# Nanobody mutations at the strands and helices of a clostridial acetyltransferase

A phenylalanine projects from a strand of the target, a GNAT family N-acetyltransferase from Clostridia, next to a helix that mixes nonpolar and charged side chains. The binder modelled against this surface is a nanobody. All structures and outcomes here are computed predictions, not measurements.

Target sequence: MNIRFAEIKDRELLISYDKHISKEEMRNIIQQSRIILVEDHNQFVGWLRYNLFWDHTPFINMLYILEEYRGKGFGRQVVEFWENEMRPQEASV

Starting nanobody: QVQLVESGGGLVQAGGSLRLSCAASGFTDFIALMAWYRQAPGKEREWVAAIITVSDRTKYADSVKGRFTISRDNAKNTVYLQMNSLKPEDTAVYYCYVLNYGPYWGQGTQVTVSA

The predicted pose of the binder on its target:
Amino acid sequence: MNIRFAEIKDRELLISYDKHISKEEMRNIIQQSRIILVEDHNQFVGWLRYNLFWDHTPFINMLYILEEYRGKGFGRQVVEFWENEMRPQEASV
Amino acid sequence: QVQLVESGGGLVQAGGSLRLSCAASGFTDFIALMAWYRQAPGKEREWVAAIITVSDRTKYADSVKGRFTISRDNAKNTVYLQMNSLKPEDTAVYYCYVLNYGPYWGQGTQVTVSA
Repeated sequence: MNIRFAEIKDRELLISYDKHISKEEMRNIIQQSRIILVEDHNQFVGWLRYNLFWDHTPFINMLYILEEYRGKGFGRQVVEFWENEMRPQEASV
Repeated sequence: QVQLVESGGGLVQAGGSLRLSCAASGFTDFIALMAWYRQAPGKEREWVAAIITVSDRTKYADSVKGRFTISRDNAKNTVYLQMNSLKPEDTAVYYCYVLNYGPYWGQGTQVTVSA
């Protein structure tokens, strides 16, 4: 299992699943690191997309796991990954 | 069949309290987030509070911080909103929200706060 931020190379795959987002908007979302992918044995499993509210609160907009991969803990693990990435870290001087 | 059933709404005087409940059933997998939204007449639906299920971390809109508390019962897939120090501006239909694979909305419960 591999959980990572989406990259531009993933754009066509993501557009094939989320048909309501234009190619340009998908590029912007990927460049802003707002999509996290889940892969297992080099197979696409699902994704999480989030935004920031104006008060900088991160909020999950979409979580999707392909039906054949459900009930196996992938959804929980990608949300855990996201929450760890969103947790503020204290700056070291 | 996925169902969200809200309860606990009603009429209360300003300064009073209400506790909303939302029972979620029919979900076959992990629920990522449970939340409450509200909509006052003539206004857009607005976010109130959320809880992230993996950590039980909670978030609140500024207008309700310190007065409202979101919580959940893991065993029953039920989310609660404890509303204290209610104000007339809290008057709205309150909607339960669940994020699974896609969003799900309850039908709403009316909360009315009289001066």

Numbering is sequential along each chain and follows no antibody scheme. Each step mutates the parent, meaning the best design so far, and is compared with it.

## CDR1 and CDR2 along the helix

Step 1 makes F30D in CDR1, where the binder's phenylalanine lies against target L63, G75, R76 and V79. Scored against the parent, the variant is predicted to bind far worse and is discarded. No reliable pose emerges. Aspartate probably leaves this largely nonpolar patch uncovered and brings a charge that is costly to bury.

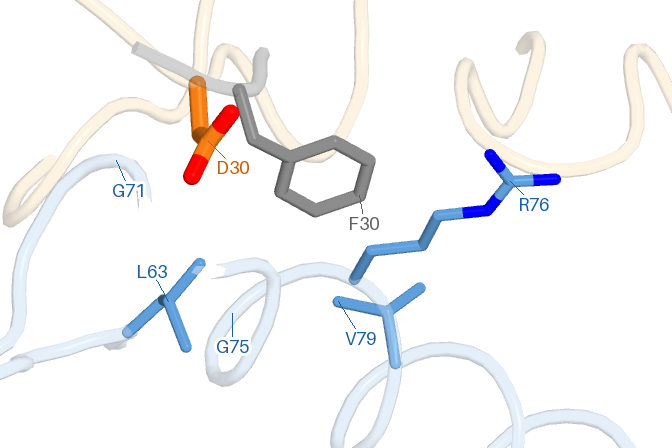
F30D near target L63, G75, R76 and V79, with the old side chain gray, the new one orange and target residues blue. The close-ups each come from a single predicted structure, whose polar contacts are dashed; a bond that most other predictions lack is treated as absent in the text.

Step 2 makes I52L in CDR2, whose isoleucine rests on target E83. Predicted binding remains comparable, and the parent is kept. Leucine touches target W82 as well as E83, but the added contact brings no evident benefit. The site seems to accept either of these equally sized nonpolar side chains.

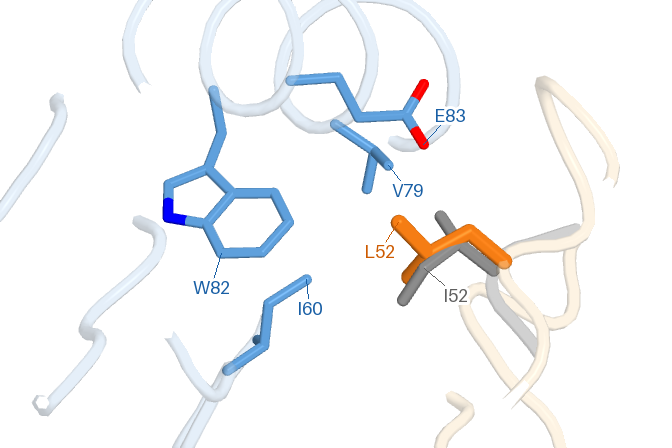
I52L near target I60, V79, W82 and E83.

Step 3 makes F30R, replacing the binder ring that covers target L63, G75, R76 and V79. The prediction is a severe impairment, so the parent stands. The complex cannot be modelled with confidence. Arginine would put a positive charge beside target R76, and with both charges faring badly here, the patch appears to favor a nonpolar partner.

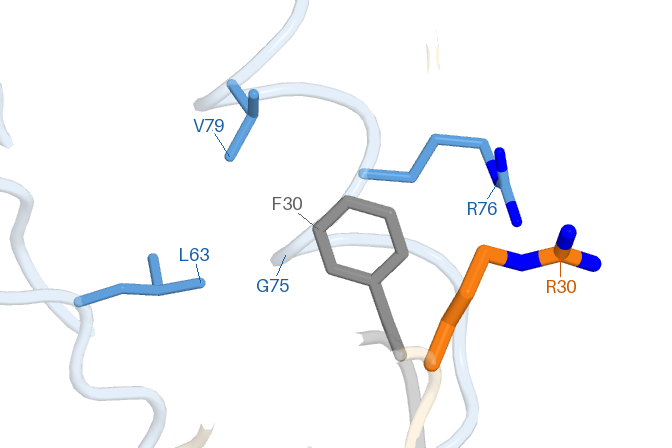
F30R laid onto the earlier design's pose, with target L63, G75, R76 and V79.

## CDR3 beside the strands

Step 4 combines L99S and N100V in CDR3. Binder L99 packs against target I60, while N100 only grazes target L63. The computed verdict is a loss, and neither mutation is kept. The variant has no dependable pose. Serine gives up nonpolar surface and a branched valine may constrain the loop, but their effects cannot be separated.

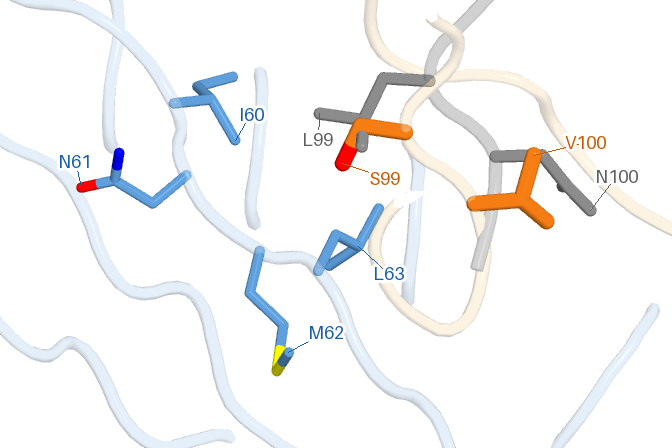
L99S and N100V near target I60, N61, M62 and L63.

Step 5 makes N100A, at the binder position that just brushes target L63. With this mutation the target is expected to be held more tightly, and the variant becomes the parent. Alanine's own contact is equally faint. Elsewhere, binder D29 trades a hydrogen bond to the target G71 backbone for a salt bridge with R70, and binder Y101 reaches target G75. The benefit may be indirect, arising from how the loops settle.

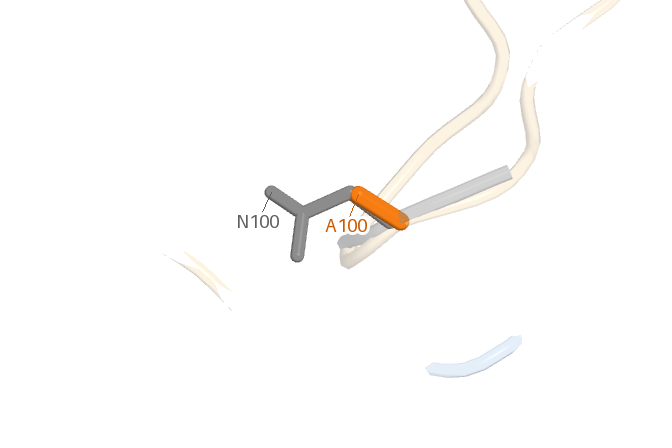
N100A, with no target residue close enough to be drawn.

## The helix face and its borders

Step 6 makes I52N, replacing the CDR2 isoleucine that leans on target E83. The nanobody is predicted to bind less strongly, so isoleucine stays. Asparagine forms a hydrogen bond to E83, but binder L33 leaves target I60, and binder R57 and K59 lose their salt bridges to target E90. The new bond apparently cannot make up for nonpolar bulk that helps seat the loop.

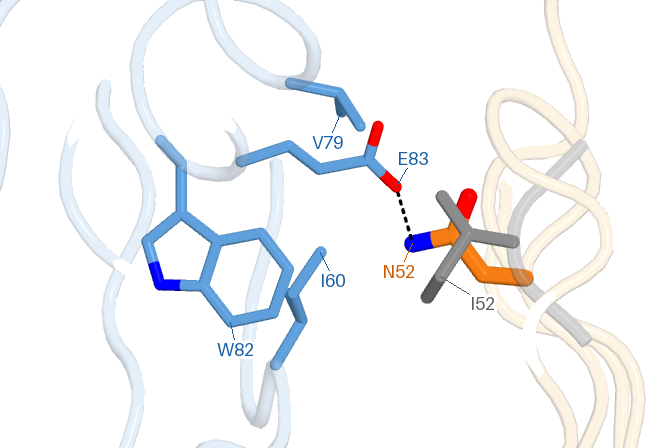
I52N near target I60, V79, W82 and E83.

Step 7 pairs F30H with Y97L. Binder F30 covers target L63, G75, R76 and V79, and Y97 in CDR3 scarcely meets target N61. Against the parent, modelled binding is judged far worse, and the pair is dropped. No trustworthy pose is found. Histidine's more polar ring may suit the patch poorly, though this step cannot assign the loss to either mutation.

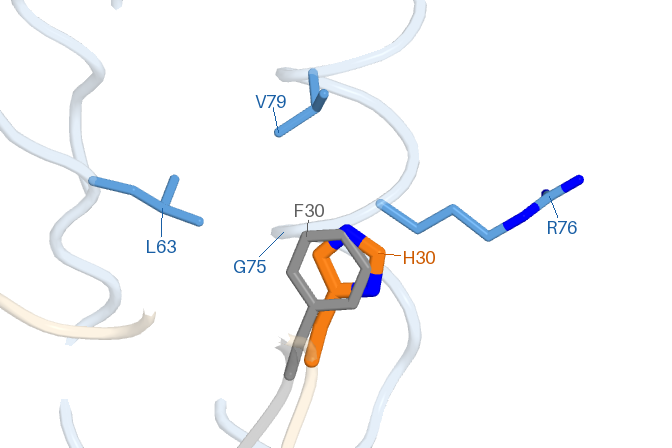
F30H near target L63, G75, R76 and V79.

Step 8 combines V54W and S55T in CDR2. Binder V54 sits against target R76, V79 and E80, and S55 hydrogen-bonds to target E83. Predicted binding deteriorates sharply, leaving the parent in place. The model gives no firm placement for the variant. Tryptophan may be too large for a spot so close to the helix, although threonine's extra methyl group could also interfere.

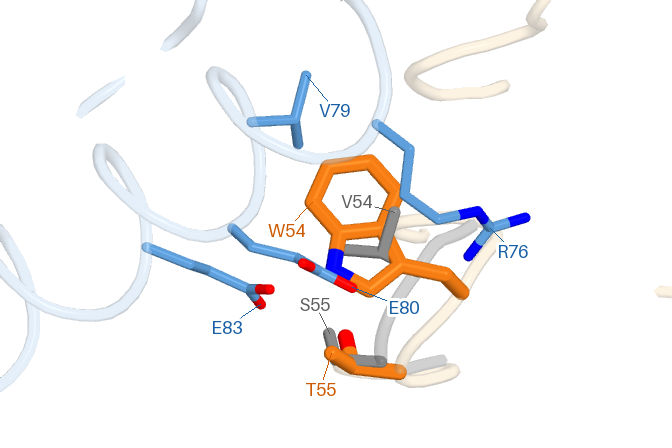
V54W and S55T laid onto the earlier design's pose, with target R76, V79, E80 and E83.

Step 9 makes F30V at the binder's contact with target L63, G75, R76 and V79. The model indicates a probable impairment, and the mutation is not adopted. Valine keeps G75 and R76 but reaches neither L63 nor V79. Binder D29 reverts from target R70 to the G71 backbone, and binder Y101 leaves target G75. Nonpolar character alone seems insufficient without the ring's reach.

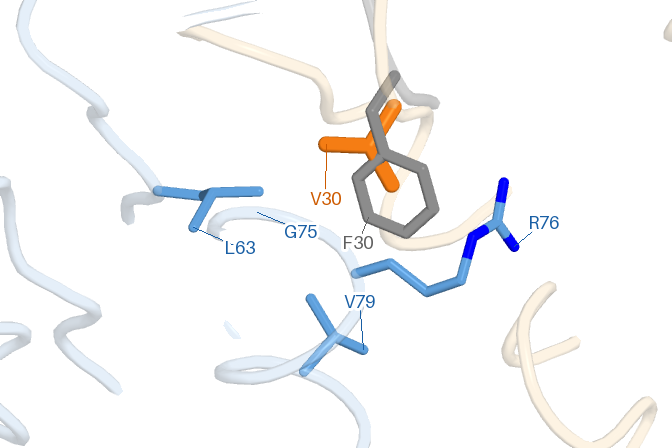
F30V near target L63, G75, R76 and V79.

Step 10 makes F30H alone, exchanging the ring that faces target L63, G75, R76 and V79. The computed verdict is a large loss, and the parent is retained. Again the pose is uncertain. Histidine is thus enough to account for step 7, which suggests that a smaller, polar ring cannot stand in for phenylalanine.

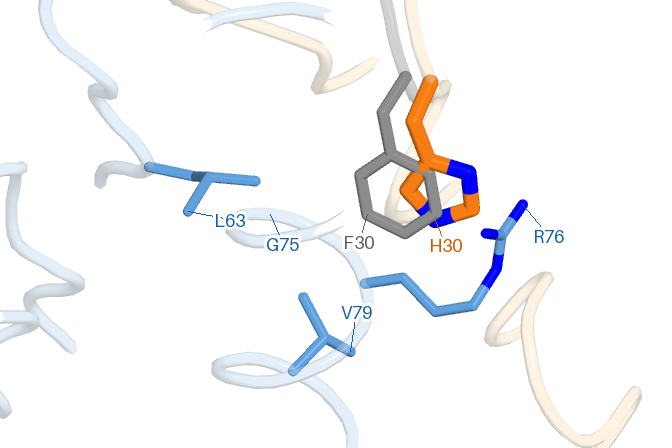
The single mutation F30H near target L63, G75, R76 and V79.

Step 11 pairs F30L with Y97I. Binder F30 spans target L63, G75, R76 and V79, while Y97 has only a glancing contact with target N61. The variant is expected to hold the target much more weakly and is set aside. Leucine retains only G75 and R76, and isoleucine has no stable contact. Binder I52 gains target W82, while binder Y101 loses target G75. The shrunken footprint at position 30 is a plausible cause, but it is not isolated.

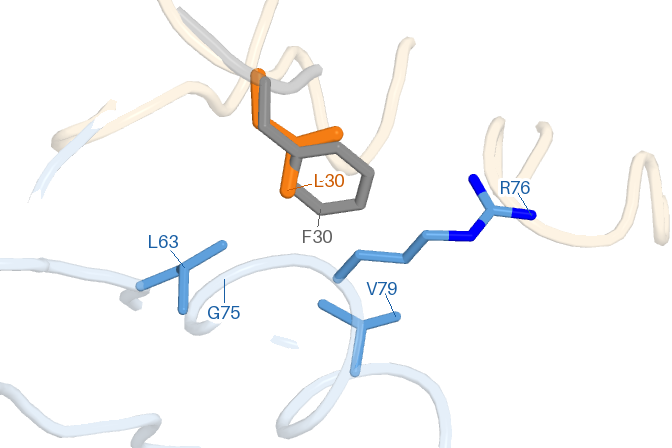
F30L near target L63, G75, R76 and V79.

## The strand edge and flanking side chains

Step 12 makes L33Q in CDR1, where the leucine packs against target F59 and I60. The nanobody is predicted to bind more strongly, and this variant becomes the parent. Glutamine keeps both contacts and adds a hydrogen bond to the I60 backbone. Binder A35 and A50 now meet target F59, and binder W47 meets target T57. A side chain long enough to pack while its amide bonds to the strand probably seats this whole face better.

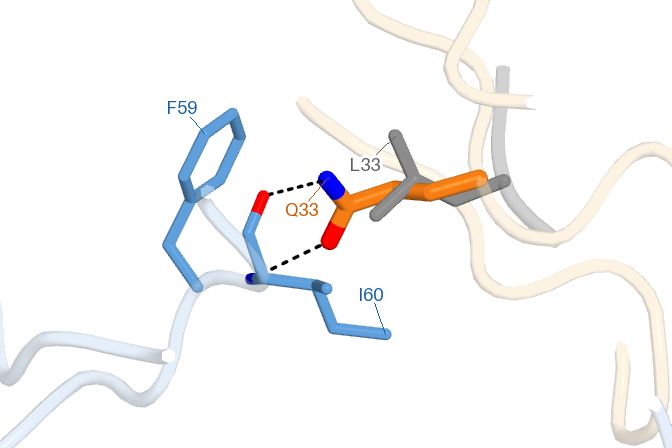
L33Q near target F59 and I60.

Step 13 makes Q33T, replacing the glutamine that contacts target F59 and I60 and bonds to the I60 backbone. Compared with the parent, its computed binding is far worse, so glutamine stays. Threonine only skims I60. In the binder's framework, W47 loses target W54 and T57, and A61 loses target W54. Although polar, threonine is probably too short to reach the backbone.

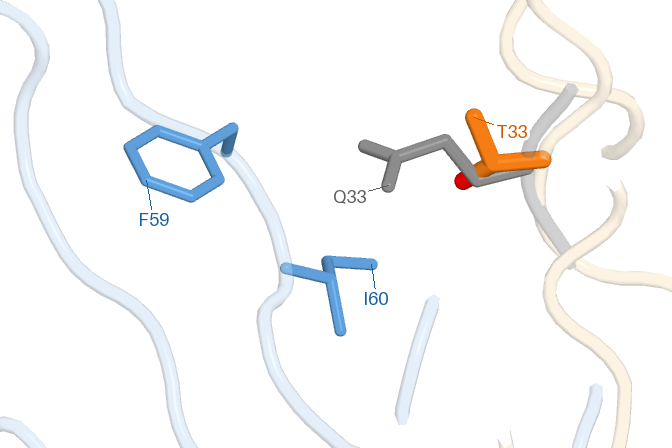
Q33T near target F59 and I60.

Step 14 combines K59R and Y97V. Binder K59 in CDR2 touches target T57, hydrogen-bonds to the P58 backbone and forms a salt bridge with E90, while binder Y97 now rests on target F59. Predicted binding improves, and both mutations are carried forward.

Arginine lacks the backbone bond but packs against target T57 and P58 and pairs with both E83 and E90. Valine makes no lasting contact. Binder P103 gains target M62, and binder V54 loses target V79. Arginine's broad charged tip plausibly suits the two glutamates, but neither mutation can be credited alone.

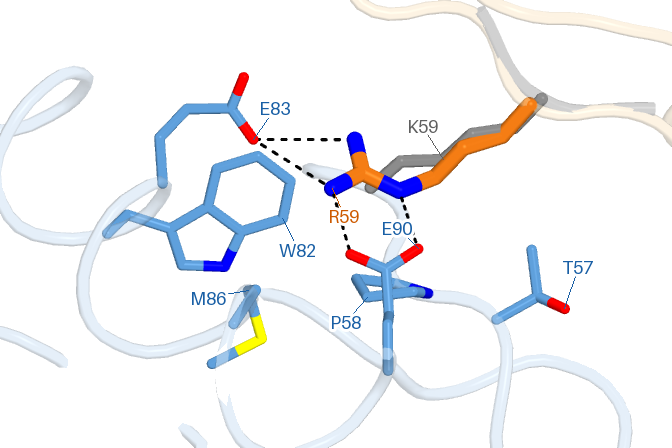
K59R near target T57, P58, W82, E83, M86 and E90.

Step 15 pairs I52W with Y101I. Binder I52 touches target W82 and E83, and Y101 in CDR3 spreads over target L63, Y64, I65, R70 and G75. A major impairment is predicted, and the parent stands. Tryptophan contacts P58 and W82 but not E83, while isoleucine keeps only Y64, I65 and R70. The binder also loses the D29 salt bridge to target R70, V54's contact with R76 and R59's with P58. Crowding at one position and reduced coverage at the other may both contribute.

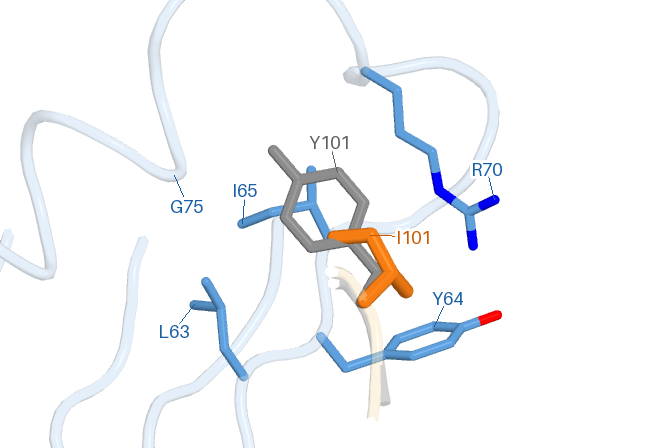
Y101I near target L63, Y64, I65, R70 and G75.

Step 16 makes Q33V, removing the glutamine that lies on target F59 and I60 and bonds to the strand backbone. The modelled result is a heavy loss, and the mutation is rejected. Valine hardly reaches I60. Binder A35 and A50 leave target F59, and binder R57 loses target E90. Binder V54 regains target V79, but binder D62 comes near the like charge of target D55. As threonine suggests, a short, branched side chain seems unable to span the gap.

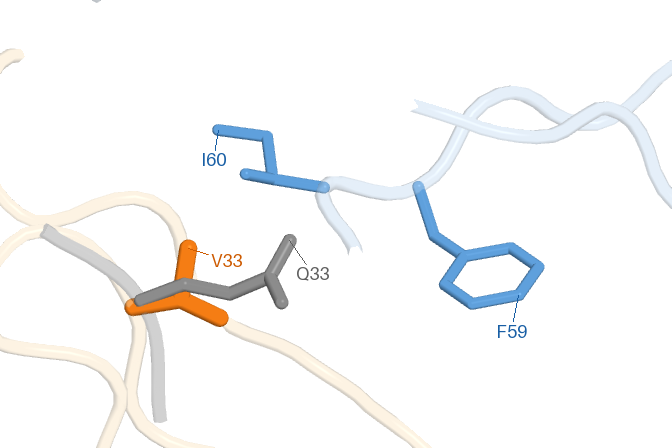
Q33V near target F59 and I60.

## Around target R70

Step 17 makes D29Y in CDR1, whose aspartate forms a salt bridge with target R70. The target is expected to be held far more weakly, so the parent is kept. The pose shifts, placing tyrosine on target M62. Binder A32 gains target I60 and binder Y37 gains target F53 and W54, but binder F30 leaves target G75, R76 and V79. The small acidic residue may help keep CDR1 aligned with the helix.

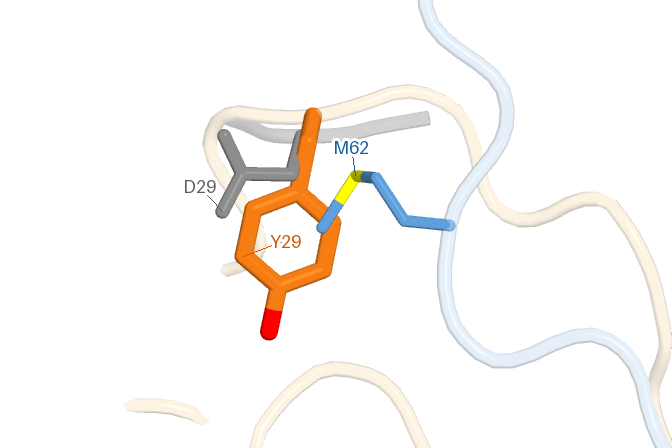
D29Y near target M62, with the old binder laid onto the new pose.

Step 18 combines F30L and Y101R. Binder F30 contacts target L63, G75, R76 and V79, and Y101 contacts target L63, Y64, I65, R70 and G75. The nanobody is predicted to bind much less strongly, and neither mutation is kept. Leucine again holds only G75 and R76, while arginine touches just Y64 and the like-charged R70. Binder V54 loses target E80, and binder P103 loses target M62. Lost aromatic coverage and charge repulsion are both plausible causes.

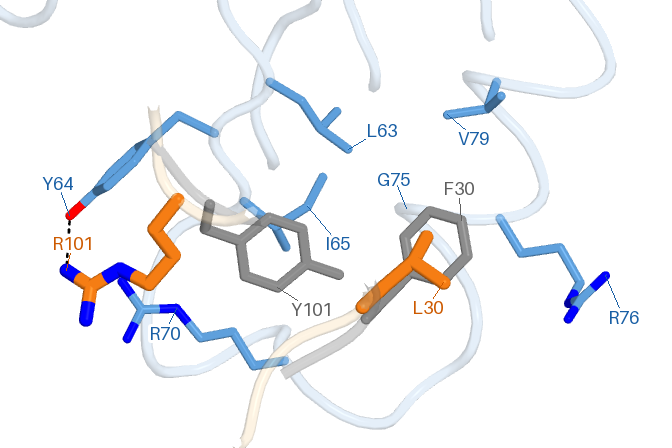
Y101R and F30L near target L63, Y64, I65, R70, G75, R76 and V79.

## The interface as a whole

The best design comes from step 14 and carries L33Q, K59R, Y97V and N100A. It is predicted to bind far better than the starting nanobody, with a confidently modelled interface.

Final sequence: QVQLVESGGGLVQAGGSLRLSCAASGFTDFIAQMAWYRQAPGKEREWVAAIITVSDRTRYADSVKGRFTISRDNAKNTVYLQMNSLKPEDTAVYYCVVLAYGPYWGQGTQVTVSA

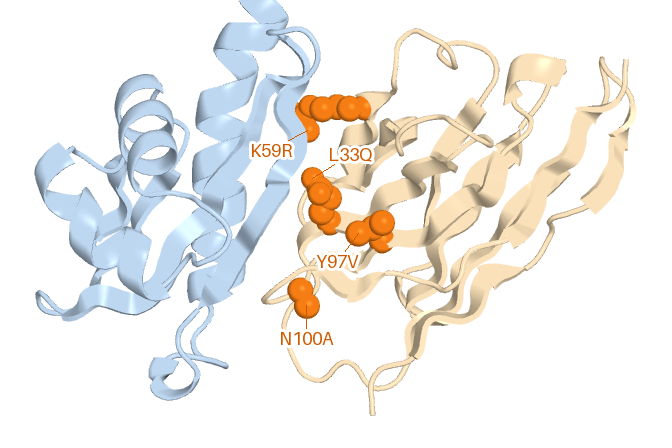
The final complex, with the target pale blue, the binder pale orange and side chains that differ from the start as orange spheres.

The predictions favor a phenylalanine at binder position 30, spanning target L63 and the helix at G75, R76 and V79. Beside it, they favor an aspartate at 29 facing target R70. The broad contact of binder Y101 also appears worth preserving, although it is only mutated alongside other positions.

At the strand, the predictions favor glutamine at binder position 33, which both packs and bonds to the target I60 backbone. Binder A35, Y37, W47 and A50 surround target F59, while binder L99, G102 and P103 engage the stretch from target I60 to L63. Alanine is preferred to asparagine at binder position 100, despite minimal contact.

Along the helix, the predictions favor isoleucine or leucine at binder position 52. The best design answers target E83 and E90 with binder S55, R57 and R59, though the support for R59 is shared with Y97V.

The changes to avoid, as modelled, are charged, polar or smaller residues at binder position 30, short branched ones at 33, asparagine at 52 and tyrosine at 29. Paired mutations also suggest caution with tryptophan at 52 or 54, and with a positive charge next to target R70.